# A helical minibinder against a Comatulida thioesterase

The starting design is a minibinder of 71 residues that lays two helices against acyl-coenzyme A thioesterase 13-like, from Comatulida. All structures and changes in binding described here are computed predictions, with no measurement to confirm them.

Target sequence: MAGSKSNATFQAIKQITQHVANTKRYDRVLRNIQVVSAKPGHCVCRLKVDEEHLNMYGTMHGGYISTLIDSVTTFALLSTEAGTAGVSVNLNVSFHKAAKPGDEVTIDGKVMKQGRTLAFTEAQLTNSDGVVLATGQHVKHVGSS

Starting design: HNFHNITPEERRRLKKQRDAAIRNVEEFFDQKFRELEESGKGTEEALDELRKELKEDIKEVERIFSYYLNP

In silico complex, binder last:
Amino acid sequence: MAGSKSNATFQAIKQITQHVANTKRYDRVLRNIQVVSAKPGHCVCRLKVDEEHLNMYGTMHGGYISTLIDSVTTFALLSTEAGTAGVSVNLNVSFHKAAKPGDEVTIDGKVMKQGRTLAFTEAQLTNSDGVVLATGQHVKHVGSS
Amino acid sequence: HNFHNITPEERRRLKKQRDAAIRNVEEFFDQKFRELEESGKGTEEALDELRKELKEDIKEVERIFSYYLNP
Repeated sequence: MAGSKSNATFQAIKQITQHVANTKRYDRVLRNIQVVSAKPGHCVCRLKVDEEHLNMYGTMHGGYISTLIDSVTTFALLSTEAGTAGVSVNLNVSFHKAAKPGDEVTIDGKVMKQGRTLAFTEAQLTNSDGVVLATGQHVKHVGSS
Repeated sequence: HNFHNITPEERRRLKKQRDAAIRNVEEFFDQKFRELEESGKGTEEALDELRKELKEDIKEVERIFSYYLNP
């Protein structure tokens, strides 16, 4: 199950993100996201900040950052061996530094712990210089209830 | 959790994307089959093991997509 499974996981997550580019649902806001890697419990994505991602002050919208964290941590969870998307219980985001149009941001999502009923995930957003822009924690219910 | 059924168009598109991921996995394994045979180490046991890995990886793609196809 190991070996080539990282490639299969990556191909699946990559195609899922291409599907959302054509949906009418909320997830279409992620249509320009690029999957850099997807491994068991770890997904890295990249996005170039464009005008549609901005708040009224011309910097990356905090709600959009929260959406990126929500989605990329879910991709990391889907990438685990017994992983499922789960249902959000808590999403906590700390904003450290603004991103501007033209910035390339990297979203690094990881599964920190996966119990029988709860999965604990985290993500970090950085710019091209490696400066932390935001961090987040996403707790998901993954039980069968 | 009340996800409304995906539309026929969304389902068709999602299946197309699943099939594309499967094709990419198959291409990855085609290279591995060629390498195994070119190395001279392509025993029937080695080939059977590689076929099992391919099957398991296709199942992994199907598992991930099932969350979206059968919510």

Both binder helices run along a helix near the target's N-terminus. On binder helix 1, E10 forms a salt bridge with target R25, while L14, Q17, A21, N24, V25, F28 and F29 follow the target from H19 down to S4. On helix 2, V61, I64 and F65 gather around target A12, and R63, Y67 and Y68 reach a neighboring target segment, L78 to A85. Each variant is made from the best design so far, the incumbent, and compared with it. Edits always name binder residues.

## The face of helix 2

The first variant is I64F+Y68D, and its predicted binding is far worse. In the starting design, I64 rests on target T9 and A12, and Y68 on target I16 and L78. The variant has no reliable placement, so its contacts are unknown. Phenylalanine may crowd the interface, and aspartate would put a charge against nonpolar side chains, but the two effects cannot be separated. The starting design stays.

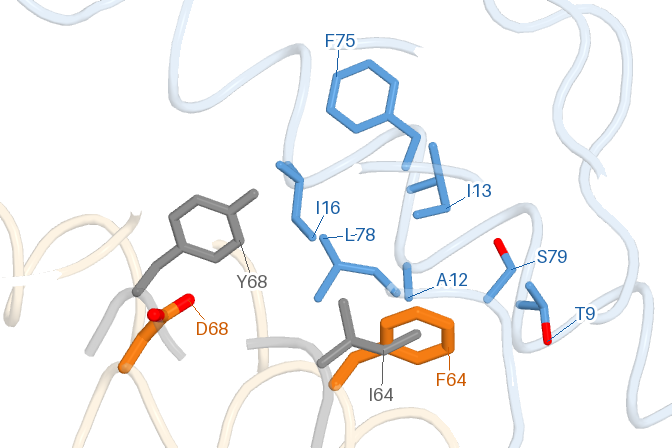
I64F+Y68D near target T9, A12, I16 and L78, with old side chains in gray, new ones in orange and target residues in blue. Only one of the repeated predictions is pictured each time, with dashes for its possible hydrogen bonds; some don't hold up in repeat predictions, and the text doesn't count them.

E60V, placed in the incumbent, is predicted to favor binding. Glutamate lies against target K5, whereas valine meets target A8, whose methyl group plausibly suits a compact nonpolar partner. Elsewhere, binder Y67 reaches target L78 and binder Q17 hydrogen-bonds to the backbone of target Q15, although binder R63 gives up its bonds to the backbone of target L78 and G83. E60V is carried forward.

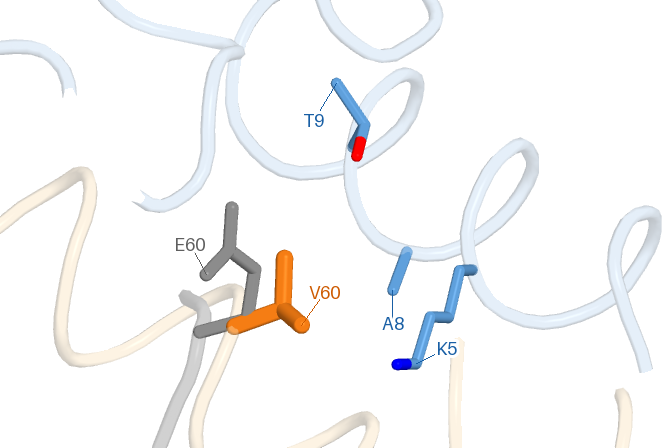
E60V beside target K5, A8 and T9.

## Helix 1 and its neighbors across the interface

After L14E+A21S+F28L, modelled binding is greatly reduced. The original residues touch target H19, Q11 and Q15, and S4 and N7, respectively, and no dependable complex emerges for their replacements. Making two nonpolar contacts polar while shrinking a third may loosen the whole helix. The edits are dropped.

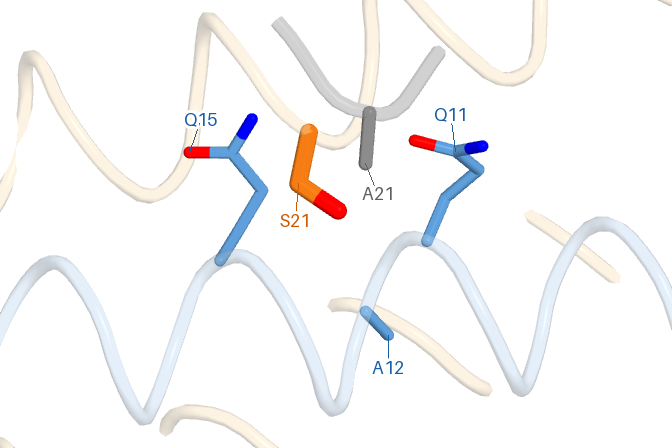
A21S beside target Q11, A12 and Q15.

Consider E10V+L14F+F65W, which hurts predicted binding severely. In the incumbent, E10 pairs with target R25 and hydrogen-bonds to target T23, L14 leans on target H19, and F65 covers target A12, Q15 and I16. Valine cannot make those polar bonds, and the other two replacements need more room. With the variant's position uncertain, these remain possible causes only. The incumbent stands.

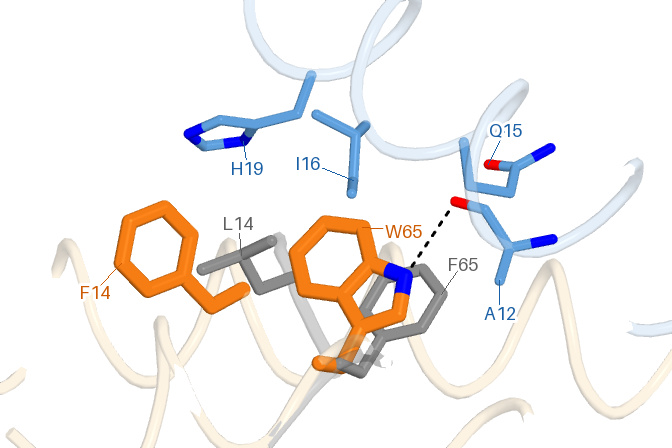
F65W and L14F with target A12, Q15, I16 and H19.

The Q17R+E35A variant is expected to bind more strongly than the incumbent. Q17 lies against target Q15 and H19 and bonds to the Q15 backbone. The longer arginine lies against target Q15 and Q18 and hydrogen-bonds to both, while binder R13 leaves target N22. Position 35 has no lasting target contact either way, so arginine is the likelier contributor, though this variant does not isolate it. Both edits are kept.

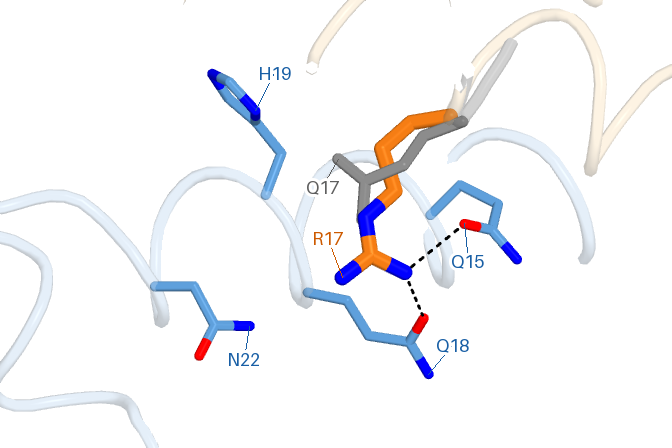
Q17R among target Q15, Q18, H19 and N22.

With F28L+E53K, computed binding worsens. The ring of F28 spans target S4 and N7, but leucine reaches only N7. Binder F29 also loses target S4, and binder V25 loses target Q11. Position 53 merely grazes target M1 and S4 with either charge, so thinner packing around position 28 seems the better explanation. Neither edit is kept.

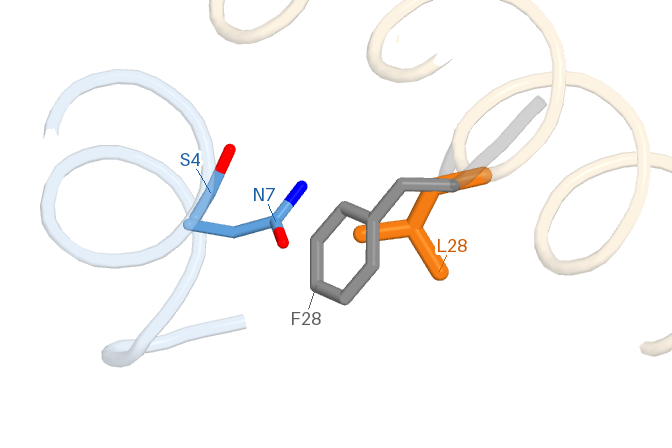
F28L beside target S4 and N7.

In the incumbent, A21D+F28M+V60I appears highly unfavorable to predicted binding. A21 fits against target Q11 and Q15; aspartate keeps Q11 and bonds to the backbone of target A12. Methionine holds neither of the contacts of F28, while isoleucine extends position 60 from target A8 to K5 and T9 as well. Helix 2 gains other contacts, but on helix 1, N24 and V25 lose target Q11 and A8. A charge in a tight space and the missing ring may together unseat helix 1. The variant is set aside.

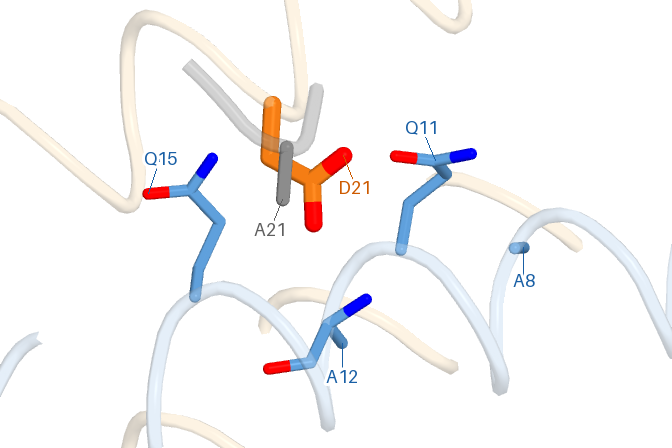
A21D among target A8, Q11, A12 and Q15.

Predicted binding after H1S+R13D+N24E is improved. R13 only brushes target H19, whereas aspartate settles against it and forms a hydrogen bond, a natural pairing of carboxylate and histidine. The other edits give up interactions: serine loses the bond from H1 to target D70, and glutamate touches target Q11 without the bond that N24 makes. The contacts thus point to R13D without proving it responsible. All three edits join the incumbent.

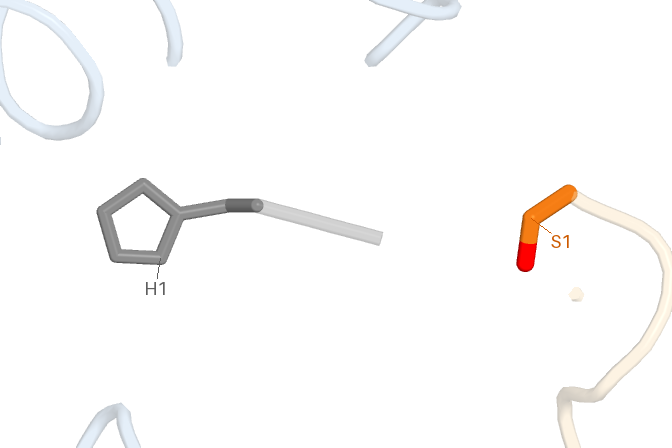
H1S, with the old binder laid onto the new pose and no target residue near enough to draw.

## Along the target helix and its adjoining loop

Take I64W, which hurts modelled binding. Tryptophan keeps the contacts of isoleucine with target T9 and A12 and adds target I13 and F75. Despite some further gains on helix 1, binder A21 loses target Q15, and binder F28 and F29 lose target S4. The large ring may shift the binder, so that richer local packing costs fit elsewhere. Isoleucine stays.

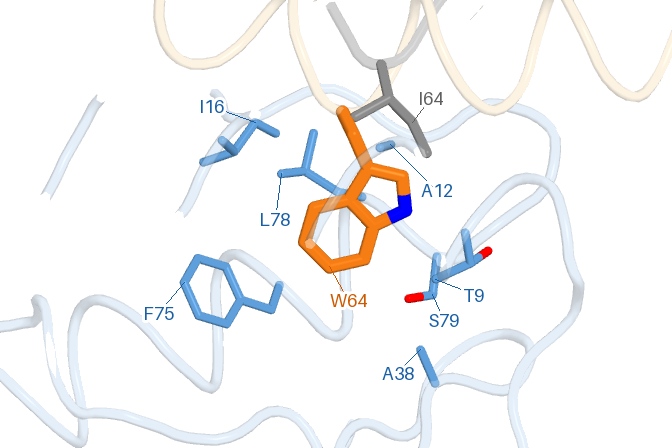
I64W near target T9, A12, I16, F75 and L78.

The A21Y+R63K variant is predicted to bind far more weakly than the incumbent. Beforehand, A21 sits close to target Q11 and Q15, and R63 bonds to the backbone of target T80 and E81. Afterward, the binder cannot be placed with confidence. Tyrosine may be too large for the alanine's space, and lysine is less able than arginine to bridge backbone carbonyls. Either could matter, and both are discarded.

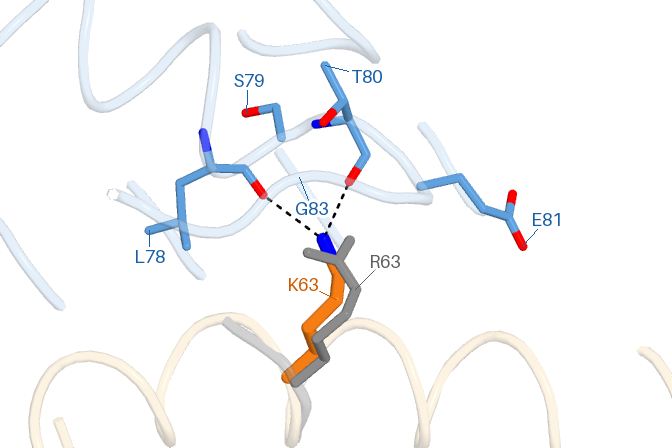
R63K beside target L78, S79, T80, E81 and G83.

For E10D+A20L+D57S, predicted binding roughly holds. The shorter acid at position 10 stays on target H19 but loses the salt bridge to target R25. D57 bonds to target S4 and touches target K5 and A8, whereas serine offers only a bond to the S4 backbone. Leucine turns a glancing contact with target Q15 into a full one, and binder E53 gains a bond to target S4 as binder F28 leaves it. Gains may offset losses, and the incumbent is retained.

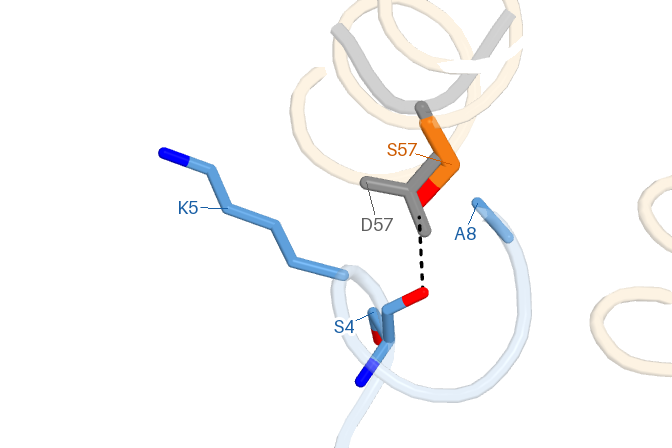
D57S beside target S4, K5 and A8.

## The surface around target A12 and Q15

I64V seems largely inconsequential for computed binding. Valine, one carbon smaller, lets go of target T9 but still covers target A12. Set beside I64W, this suggests that the position accepts a small trim more easily than a large addition. The incumbent keeps I64.

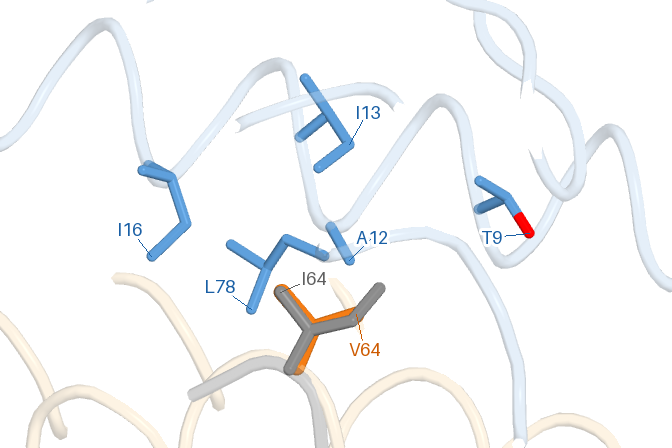
I64V near target T9, A12, I13 and I16.

After A20T+F65M, expected binding is about the same. Of target A12, Q15 and I16, all touched by F65, methionine retains only I16. Threonine meets target Q15 more fully than A20 does, while binder A21 loses it. A ring at position 65 may be dispensable, or threonine may compensate for its absence. Neither edit is adopted.

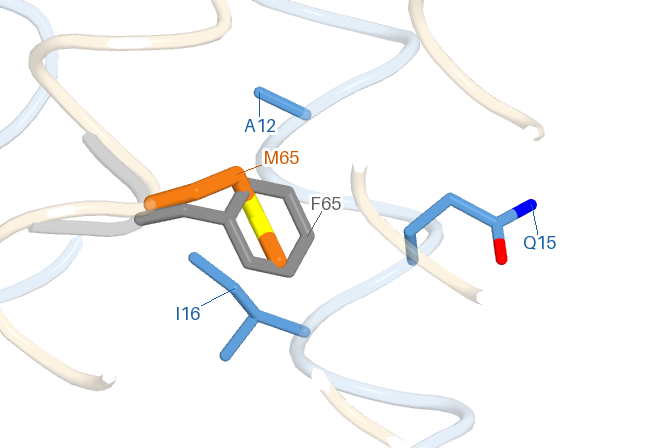
F65M beside target A12, Q15 and I16.

Now consider F65W alone, which lowers predicted binding. Tryptophan touches target A12, Q15 and I16 just as phenylalanine does, and binder R17 and A20 gain contacts with target H19 and Q15. However, binder V61 comes away from target A8 and A12, suggesting that the larger ring props up the preceding helical turn. The loss is smaller than with E10V+L14F+F65W, so the companion edits probably contribute there. F65 remains.

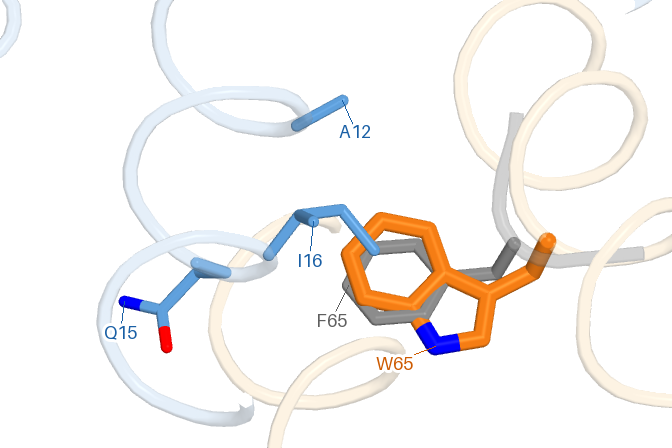
F65W beside target A12, Q15 and I16.

The I6L+R17H+D57N variant is modelled to bind about as well as the incumbent. Position 6 only skims target R25 with either side chain. Histidine preserves the packing of arginine against target Q15 and Q18, adds target H19, and moves the hydrogen bond from Q18 to Q15. Asparagine, like aspartate, covers target S4, K5 and A8, but bonds to the K5 backbone instead of S4. Similar coverage probably explains the similar result, and the incumbent is unchanged.

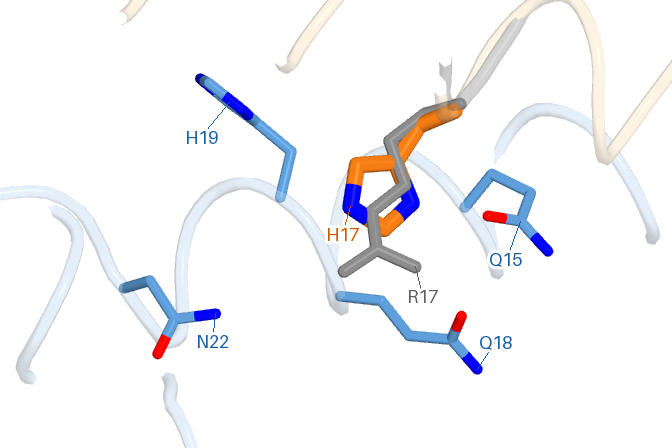
R17H, within I6L+R17H+D57N, among target Q15, Q18, H19 and N22.

With R17H by itself, predicted binding also roughly holds. The hydrogen bond again passes from target Q18 to Q15, histidine touches target H19, and binder A20 now meets target Q15. This polar patch appears to accept either side chain, since both can lie along the glutamines and bond to one. R17 is retained.

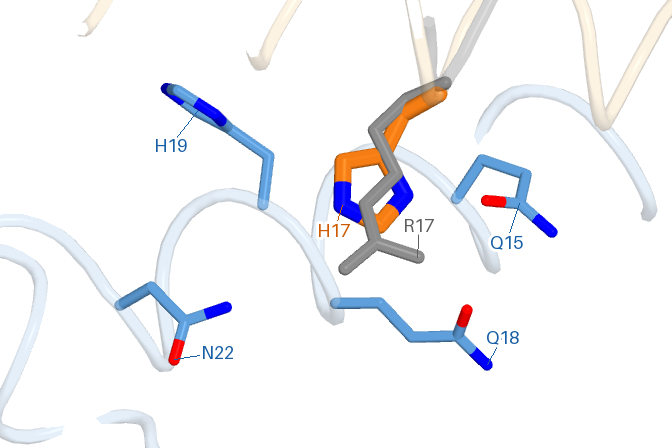
R17H alone among target Q15, Q18, H19 and N22.

## The whole interface

The best design carries H1S+R13D+Q17R+N24E+E35A+V60 in place of E60, that is, the accepted steps E60V, Q17R+E35A and H1S+R13D+N24E. It is predicted to bind far better than the start, with a confidently modelled interface.

Final design: SNFHNITPEERRDLKKRRDAAIREVEEFFDQKFRALEESGKGTEEALDELRKELKEDIKVVERIFSYYLNP

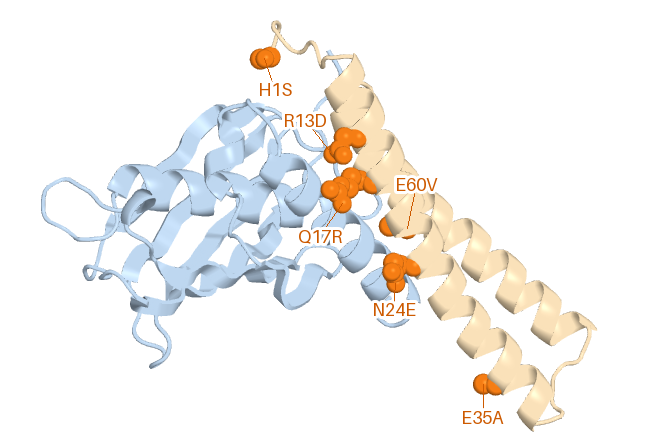
The final complex, with the target in pale blue, the binder in pale orange and side chains that differ from the start as orange spheres.

The predictions favor compact nonpolar side chains over target A8 and A12: valine at binder positions 25, 60 and 61, and isoleucine or valine at 64. E60V is the only improvement traced to a single edit. Phenylalanine suits position 65, with methionine tolerated alongside A20T. Evidence from combined edits also supports keeping a small A21, a nonpolar L14, aromatic F28 and Y68, and R63 against the target's loop backbone.

Around this core, the predictions favor hydrogen-bonding partners: aspartate at binder position 13 for target H19, and arginine or histidine at 17 for target Q15 and Q18. Binder positions 10 and 57 appear to allow some polar substitution. The changes to avoid are tryptophan at 64 or 65 and, less certainly, charge or bulk at 21, loss of the ring at 28, and an acid at 68.